Editing a helical minibinder against a Triticinae Bet v I/Major latex protein domain

The binder covers a patch of β-strands and connecting loops on a Bet v I/Major latex protein domain-containing protein from Triticinae. Leucines, isoleucines, a valine and a tyrosine give this surface nonpolar stretches, which lie among acidic and other polar side chains. The binder has 66 residues, folded as two helices joined by a loop. All structures and outcomes here come from a prediction model rather than from measurement, and real binding may differ.

Target sequence: MASQLVESHRAGAEVHKGNDICKKKTIELLEELDLPKGLFPMDDIEEVGHNCESGFVWMLQKKKNEHMFNKLNQTVSYDTEVTAFVEKGKMKKVTGVKVEDLYSLVEVYVDESSANEVTIKTDNGLSDIHDAAVFAPGE

Starting binder: HESEEEIRRRMREIMEIVRQNIERIIRIIEENGGDEKARRKVEVMLQWIRNWVRRELYEIEQLANQ

A model of the two together, with the target as the first chain:
Amino acid sequence: MASQLVESHRAGAEVHKGNDICKKKTIELLEELDLPKGLFPMDDIEEVGHNCESGFVWMLQKKKNEHMFNKLNQTVSYDTEVTAFVEKGKMKKVTGVKVEDLYSLVEVYVDESSANEVTIKTDNGLSDIHDAAVFAPGE
Amino acid sequence: HESEEEIRRRMREIMEIVRQNIERIIRIIEENGGDEKARRKVEVMLQWIRNWVRRELYEIEQLANQ
């Protein structure tokens, strides 16, 4: 089910299972990283993990999920396995997230001097800057 | 001298990224014709390209005015 990369980071990681706890832990991680809490609006998360030593995080769900960010007027899809390496204010080497089934999201960060602005980088060499409210919970 | 070198580097990067994305747009049209999903994808790609290029050109203008 989970990829080889996830399994290689599981030892020593904080792992949670069950949708309610997984959603709570995902929001707590985003808060810790100073990232918008609505970045991962998935409704049915089976497992979430965070290896603090490597910075590796993963989210597992049964089915691909799609979410329309109304203020962006674009749909973002989240695969059954979403992974990233995290540090303060940044997620990098993101996998499993696509914008409009086109651009793979590879990095998301917030600059310390502009906490209200979120930068999204894609695998085609482009980036865009959005108000953090675009990714607020419930949007 | 350093800002001129950086400006030239950024211009080359802009041209290459735009070229790559235009090639992808052409492939999408060739493979799908004018169907609604292809038209939506091209519209989204053009929004991202335009927004990014405008920001890069703004930054180049700032470097040129230093």
């Amino acid at each position: 089910m989970a990829s080889q990369l996830v399994e290689s980071h599981r030892a020593g990681a904080e792992v949670h299972k069950g949708n309610d706890i997984c959603k709570k832990k995902t929001i707590e991680l985003l808060e810790e990283l100073d990232l918008p809490k609505g970045l991962f609006p998935m409704d049915d998360i089976e497992e979430v993990g965070h290896n603090c030593e490597s910075g590796f995080v993963w989210m597992l769900q049964k089915k691909k999920n799609e979410h329309m960010f109304n203020k962006l007027n674009q749909t973002v899809s989240y695969d059954t396995e979403v992974t990233a390496f995290v540090e303060k204010g940044k997620m990098k080497k993101v996998t499993g997230v696509k914008v409009e089934d086109l651009y793979s999201l590879v990095e998301v960060y917030v600059d310390e001097s502009s906490a209200n602005e979120v930068t999204i980088k894609t695998d085609n060499g482009l980036s865009d800057i959005h108000d953090a409210a675009v990714f607020a919970p419930g949007e | 001298h350093e800002s001129e070198e950086e400006i030239r580097r950024r211009m080359r990067e802009i041209m290459e990224i735009v070229r790559q994305n235009i090639e992808r747009i052409i492939r999408i049209i060739e493979e799908n014709g004018g169907d609604e999903k292809a038209r939506r994808k091209v519209e989204v790609m053009l929004q991202w390209i335009r927004n990014w290029v405008r920001r890069e050109l703004y930054e180049i203008e700032q470097l040129a005015n230093q």

At the start, the binder's first helix meets the target through Ile17, Asn21 and Arg24. Its second helix contributes Arg40, Lys41, Val44, Met45, Trp48, Trp52 and Arg55. Every edit is to the binder, and every residue numbered 73 or higher belongs to the target. Each trial is made from, and compared with, the best design so far, called the working design.

1. V44R replaces a second-helix valine that rests against target Glu100 and Leu102. Predicted binding is reduced, and the edit is dropped. Arg44 hydrogen-bonds to the backbone of target Asn73 and forms a salt bridge with Glu100, while binder Arg40 loses those same interactions. Position 44 also leaves Leu102, and binder Trp48 loses its hydrogen bond to Gln74. The new arginine seems to displace a neighbour while giving up nonpolar contact.

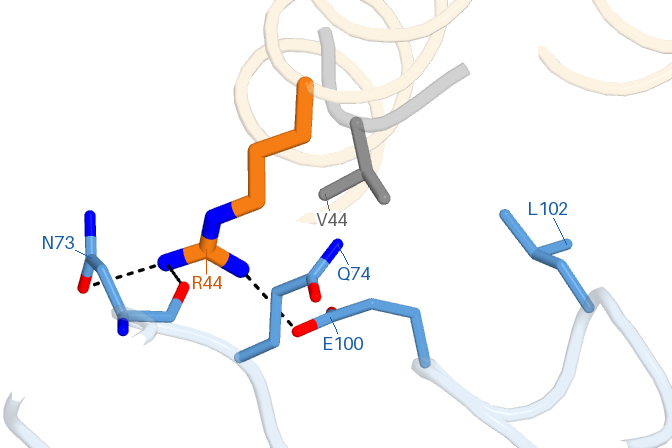
V44R with target Asn73, Gln74, Glu100 and Leu102, showing the old side chain in gray, the new one in orange and target residues in blue. Dashes in these pictures mark polar contacts in a single prediction; the description keeps to bonds found in a majority of the models.

2. V44I adds a carbon to the same valine, beside target Glu100 and Leu102. Predicted binding is essentially unchanged, so the working design keeps valine. Isoleucine touches the same residues, and binder Asn21 gains contact with Leu126. The site apparently has room for a slightly larger nonpolar group.

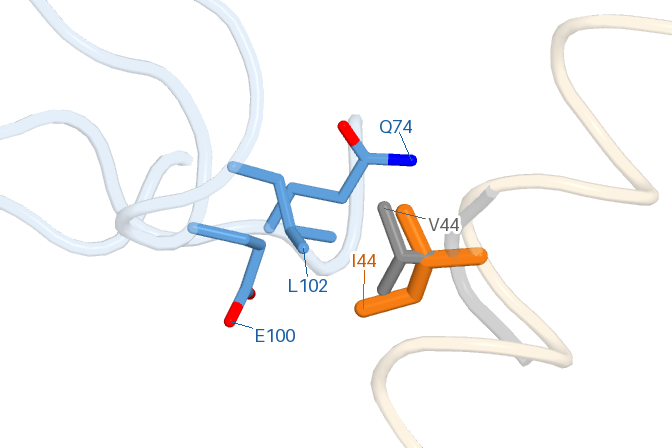
V44I beside target Gln74, Glu100 and Leu102.

3. N32R changes an asparagine at the end of the first helix that has no lasting contact with the target. The modelled interaction gets stronger, and N32R enters the working design. Arg32 has no consistent target partner either, although binder Asn21 now touches Leu126. Added positive charge might suit the acidic patch, but the contacts do not explain the gain.

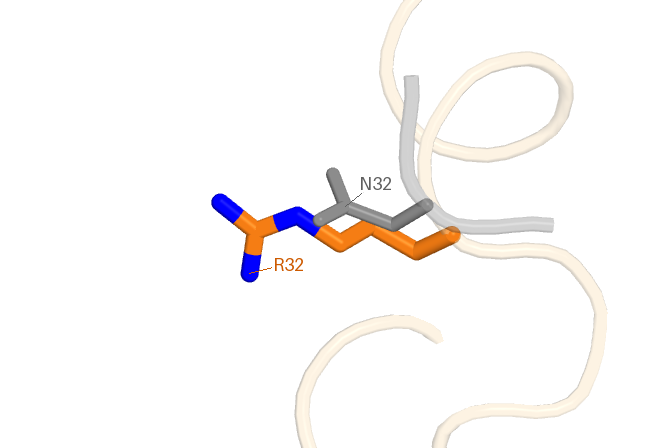
N32R, with no target residue near enough to draw.

4. K41M/V44A/R55F alters the second helix. Lys41 touches target Leu102, and Val44 touches Glu100 and Leu102. Arg55 hydrogen-bonds to Ser127, forms a salt bridge with Asp128 and lies against Ile129. The combination is predicted to be harmful and is discarded. Met41 still meets Leu102, Ala44 trades Leu102 for Gln74, and Phe55 finds no stable partner. A new salt bridge from binder Lys37 to target Asp101 does not compensate. The smaller side chain at 44 or the lost polar bonds at 55 could contribute, but their effects cannot be separated.

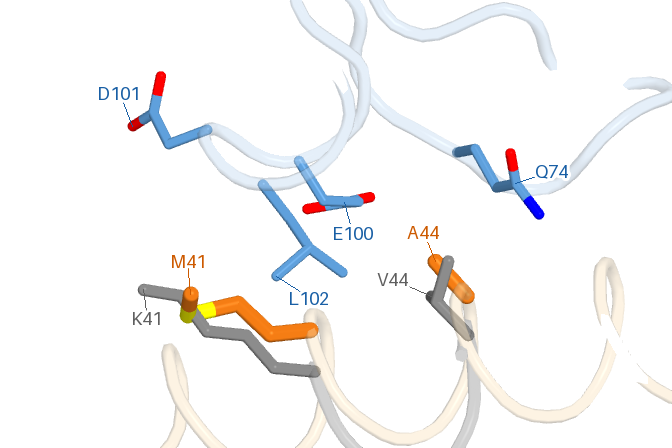
V44A and K41M with target Gln74, Glu100, Asp101 and Leu102.

5. M45E puts an acid in place of a second-helix methionine lying against target Leu102 and Tyr103. Predicted binding is sharply reduced, and methionine stays. Glu45 touches Tyr103 and hydrogen-bonds to it through the binder backbone, but loses Leu102. Binder Asn21 also loses its hydrogen bond to Tyr103. The likely cost is partly burying a charge against nonpolar groups, close to an already acidic loop.

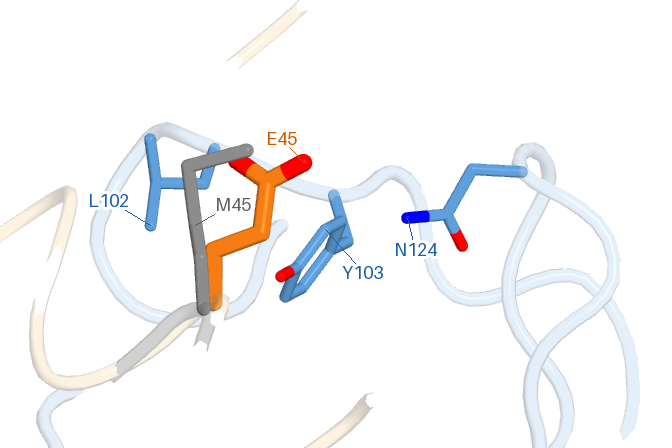
M45E with target Leu102, Tyr103 and Asn124.

6. M45Q gives the same position, next to target Leu102 and Tyr103, a neutral amide. The modelled interaction gets weaker, and the edit is set aside. Gln45 keeps only Tyr103, binder Ile17 comes away from Gly125 and Leu126, and Asn21 again loses its bond to Tyr103. Both polar replacements lose Leu102, which suggests that this spot favors a nonpolar side chain and that negative charge adds a further penalty.

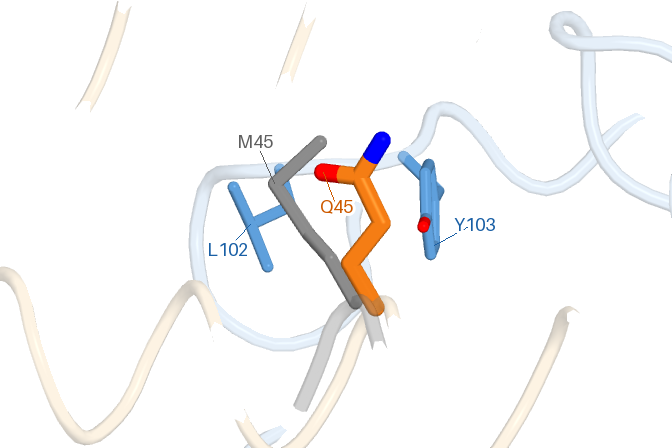
M45Q beside target Leu102 and Tyr103.

7. I17T shortens a first-helix isoleucine that contacts target Gly125 and Leu126. The edit is predicted to be harmless, though it is not adopted. Thr17 retains Gly125 and lets go of Leu126, so that particular contact probably contributes little.

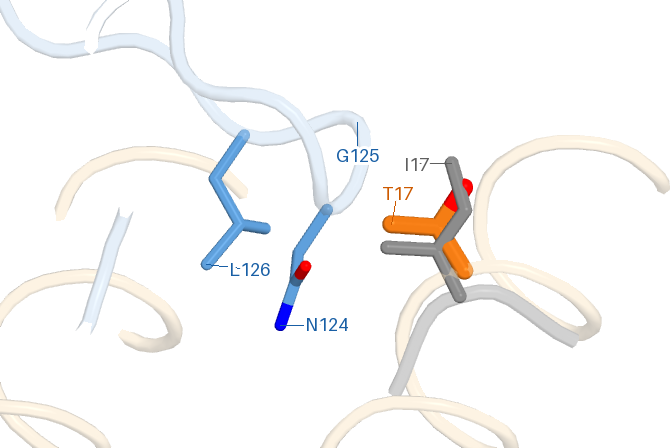
I17T with target Asn124, Gly125 and Leu126.

8. R40K exchanges the second-helix arginine that hydrogen-bonds to the backbone of target Asn73 and pairs with Glu100. Predicted binding stays about level, and arginine remains. Lys40 preserves the backbone bond and touches Glu100 without a salt bridge, while binder Trp48 loses contact with Val99. Either long, positive side chain appears adequate here.

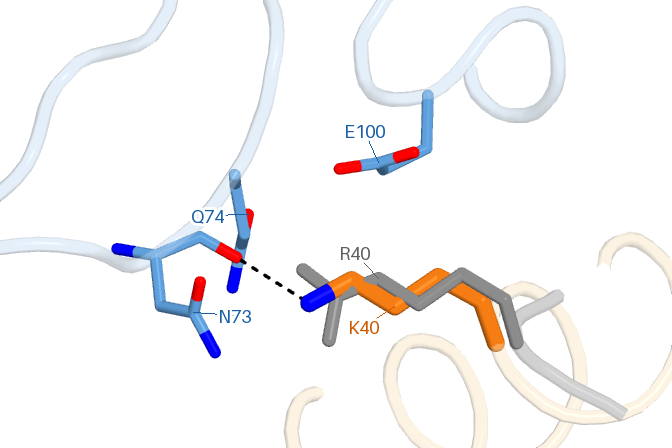
R40K with target Asn73, Gln74 and Glu100.

9. I28F/V44I/R55N spans both helices. Ile28 only grazes target Leu102, Val44 sits against Glu100 and Leu102, and Arg55 engages Ser127, Asp128 and Ile129. Predicted binding is improved, and all three edits join N32R in the working design. Phe28 rests on Leu102, Ile44 adds Gln74 to the valine's contacts, and Asn55 just brushes Ile129. Binder Arg24 gains contact with Tyr103 and a salt bridge to Asp123, and Lys41 bonds to the Glu100 backbone. Meanwhile Ile17 loosens and Asn21 loses its bond to Tyr103. Fuller packing around Leu102 may outweigh the losses. V44I alone makes little difference in trial 2, and no single edit can take the credit.

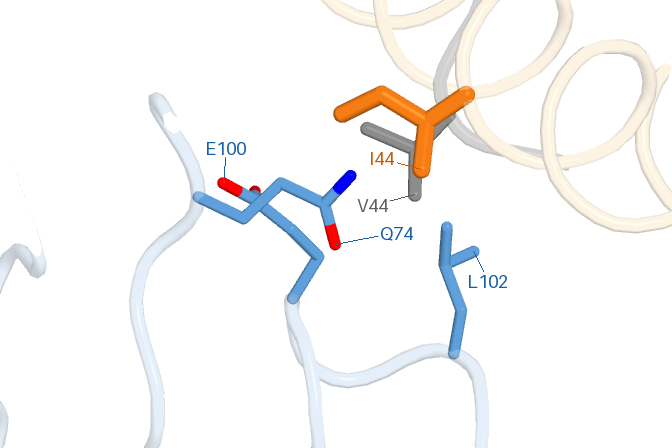
V44I with target Gln74, Glu100 and Leu102.

10. I17T returns, now with Ile17 only skimming target Asn124, Gly125 and Leu126. The modelled interaction is about as strong as before, and isoleucine is retained. Thr17 makes the same faint contacts, so there is presumably little packing to lose.

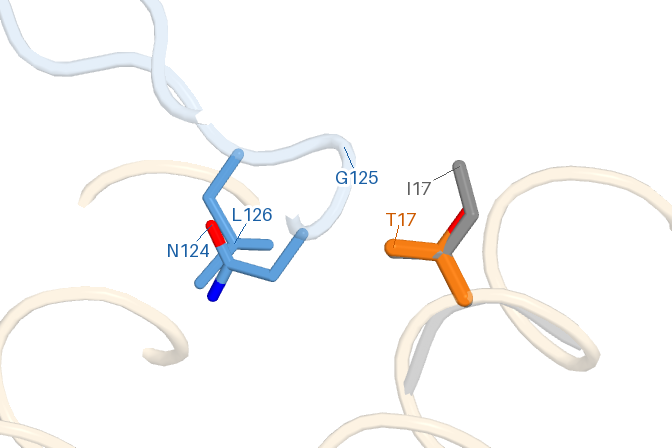
I17T near target Asn124, Gly125 and Leu126.

11. M11T replaces a first-helix methionine with no regular target partner. Predicted binding is effectively unchanged, and the edit is left out. Thr11 also stays off the interface, which probably accounts for the result.

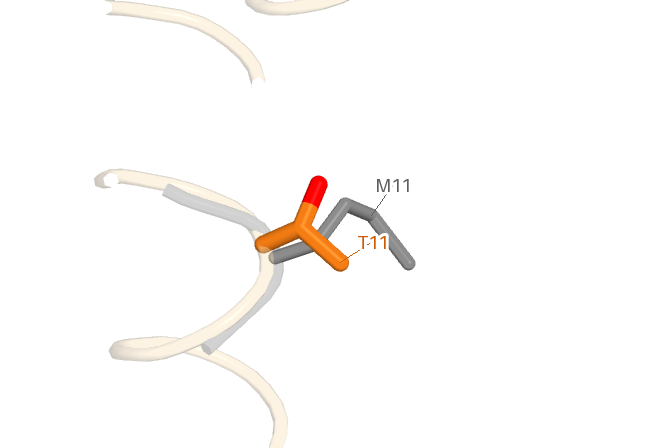
M11T, with no target residue within drawing range.

12. W48E replaces the second-helix tryptophan that hydrogen-bonds to target Gln74 and lies across Tyr103, Ile120, Thr122, Leu126, Ser127 and Asp128. The modelled interaction gets much weaker, so tryptophan stays. The model cannot place this variant reliably, leaving no new contacts to interpret. Glutamate probably fails to fill the space of the broad ring, and it would bring negative charge near Asp128.

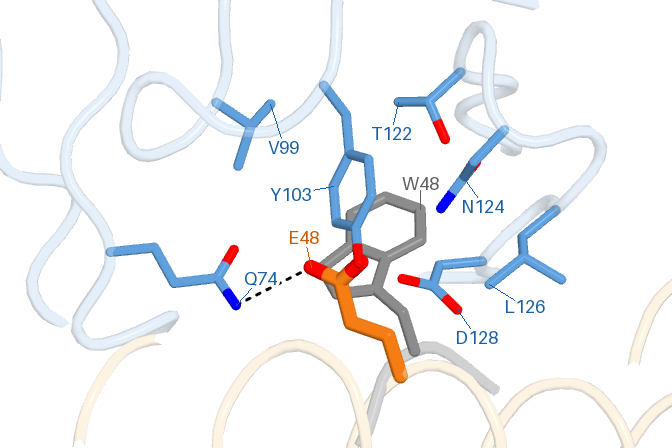
W48E with target Gln74, Val99, Tyr103, Thr122, Asn124, Leu126 and Asp128.

13. W52Y changes the tryptophan one turn farther along, which touches target Leu126 and Ser127. This edit is predicted to be helpful and is carried forward. Tyr52 keeps only Leu126, but binder Ile49 now reaches Leu126 too, Ile17 meets Gly125, and Asn55 settles against Ile129. Binder Asn21 gives up some contact with Asn124, and Arg24 loses its salt bridge to Asp123. The smaller ring may let neighbouring side chains sit closer to the target strand.

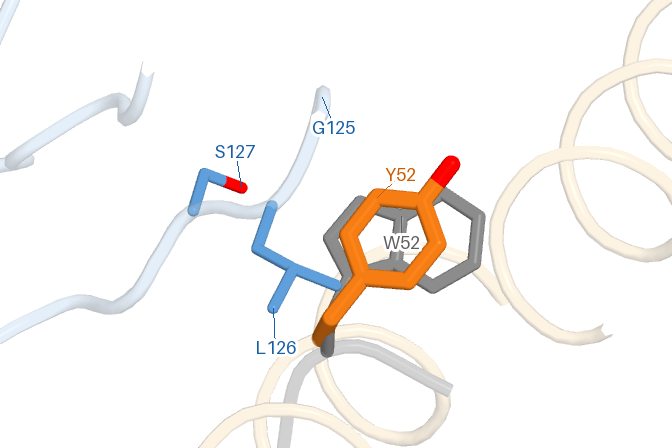
W52Y beside target Gly125, Leu126 and Ser127.

14. R40Y/Q47T/W48Y edits the second helix. Arg40 bonds to target Asn73 and Glu100, Gln47 lightly touches Gln74, and Trp48 bonds to Gln74 while spanning the strands from Val99 to Asp128. Predicted binding is greatly reduced, and none of the edits is kept. Tyr40 hardly reaches Asn73 or Glu100, and Thr47 has no persistent contact. Tyr48 retains the Gln74 hydrogen bond and Tyr103 but loses the rest of the tryptophan's footprint. That loss is a plausible cause given trial 12, although the other edits may share responsibility.

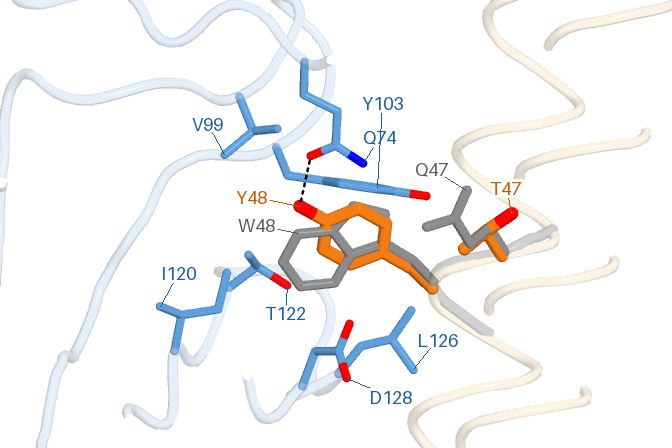
W48Y and Q47T with target Gln74, Val99, Tyr103, Ile120, Thr122, Leu126 and Asp128.

15. I17L moves the branch point of a side chain that now touches target Gly125. The change is predicted to be harmful, and isoleucine stays. Leu17 reaches both Gly125 and Leu126, while binder Ile49 loses Leu126. Leucine may compete with Ile49 for that surface in a way that the β-branched isoleucine and threonine would not, though threonine is tested only in earlier designs.

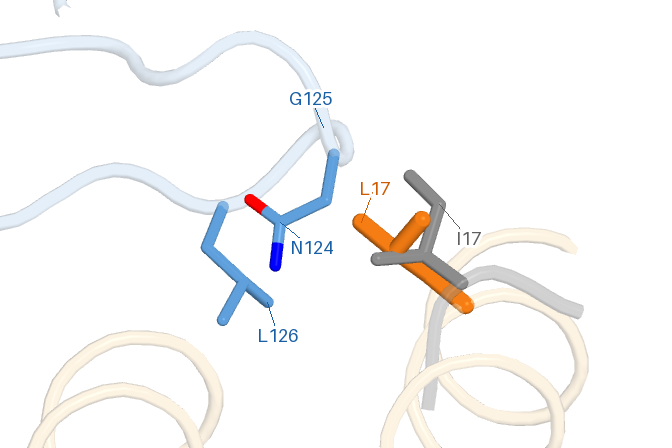
I17L with target Asn124, Gly125 and Leu126.

16. D35E lengthens an aspartate in the binder's loop that makes no sustained target contact. Predicted binding is about the same, and the edit is not taken up. Glu35 likewise finds no partner. Elsewhere, binder Phe28 regains contact with Leu102 and Arg32 pairs with Asp101, while Lys41 loses a salt bridge to Glu100. These shifts may roughly cancel.

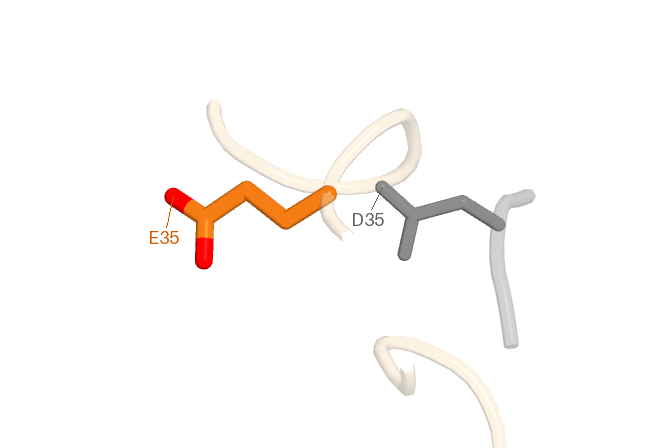
D35E, with the old binder laid onto the new pose and no target residue close enough to draw.

17. N65A trims an asparagine near the end of the second helix, off the interface. It is predicted to be harmless, and the working design stays as it is. Ala65 also sits clear of the target, which is the likely reason. A new hydrogen bond from binder Asn55 to target Asp128 brings no evident benefit.

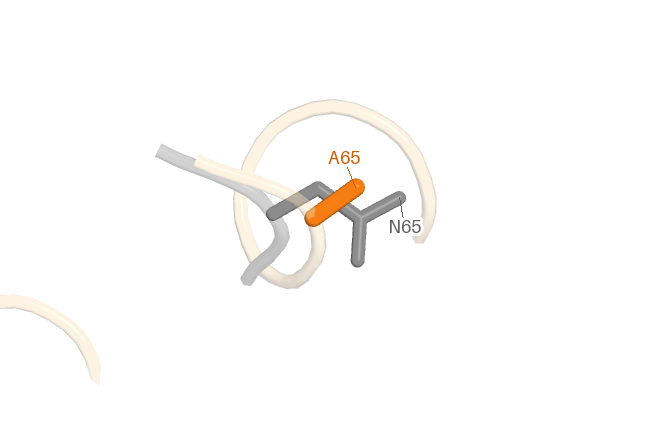
N65A, with no target residue lying close enough to be shown.

The best design overall comes from trial 13 and carries I28F/N32R/V44I/W52Y/R55N. Its predicted binding is greatly improved over the start, and its interface is modelled with confidence.

Final binder: HESEEEIRRRMREIMEIVRQNIERIIRFIEERGGDEKARRKVEIMLQWIRNYVRNELYEIEQLANQ

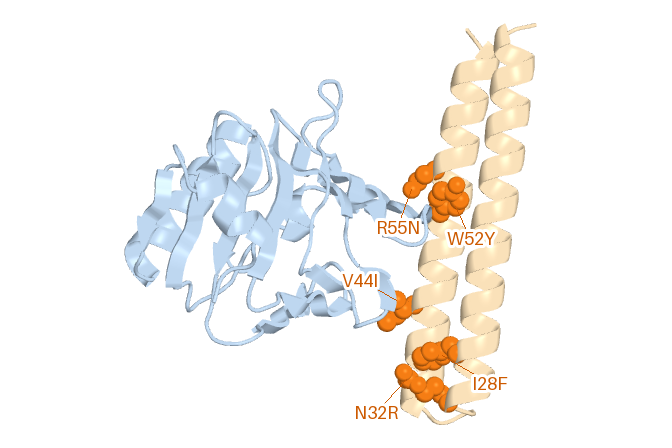
The whole final complex, with the target in pale blue, the binder in pale orange and side chains that differ from the start as orange spheres.

Against this target, the predictions favor a nonpolar helical face centred on binder Trp48, whose ring spans target Val99, Tyr103, Ile120, Thr122 and Leu126 through Asp128 while hydrogen-bonding to Gln74. Binder Met45 and a valine or isoleucine at 44 cover target Leu102. At 52, tyrosine is favored over tryptophan and shares target Leu126 with binder Ile49. Position 17 accepts isoleucine or, where tested, threonine.

Around this core, the favored design places polar groups against the target's backbone and acids. Arginine or lysine at binder position 40 reaches Asn73 and Glu100, and Lys41 also pairs with Glu100. Binder Asn21 and Arg24 bond to the backbones of Asn124 and Leu102, respectively, and Asn51 bonds to Asp128. Arg32 is favored for unclear reasons, while Phe28 and Asn55 are supported only as a set with Ile44.

The predictions argue against glutamate or glutamine at 45, glutamate and possibly a smaller ring at 48, arginine at 44 and leucine at 17. The last two suggest a wider caution: a new contact may be no gain when a neighbouring binder residue has to give it up.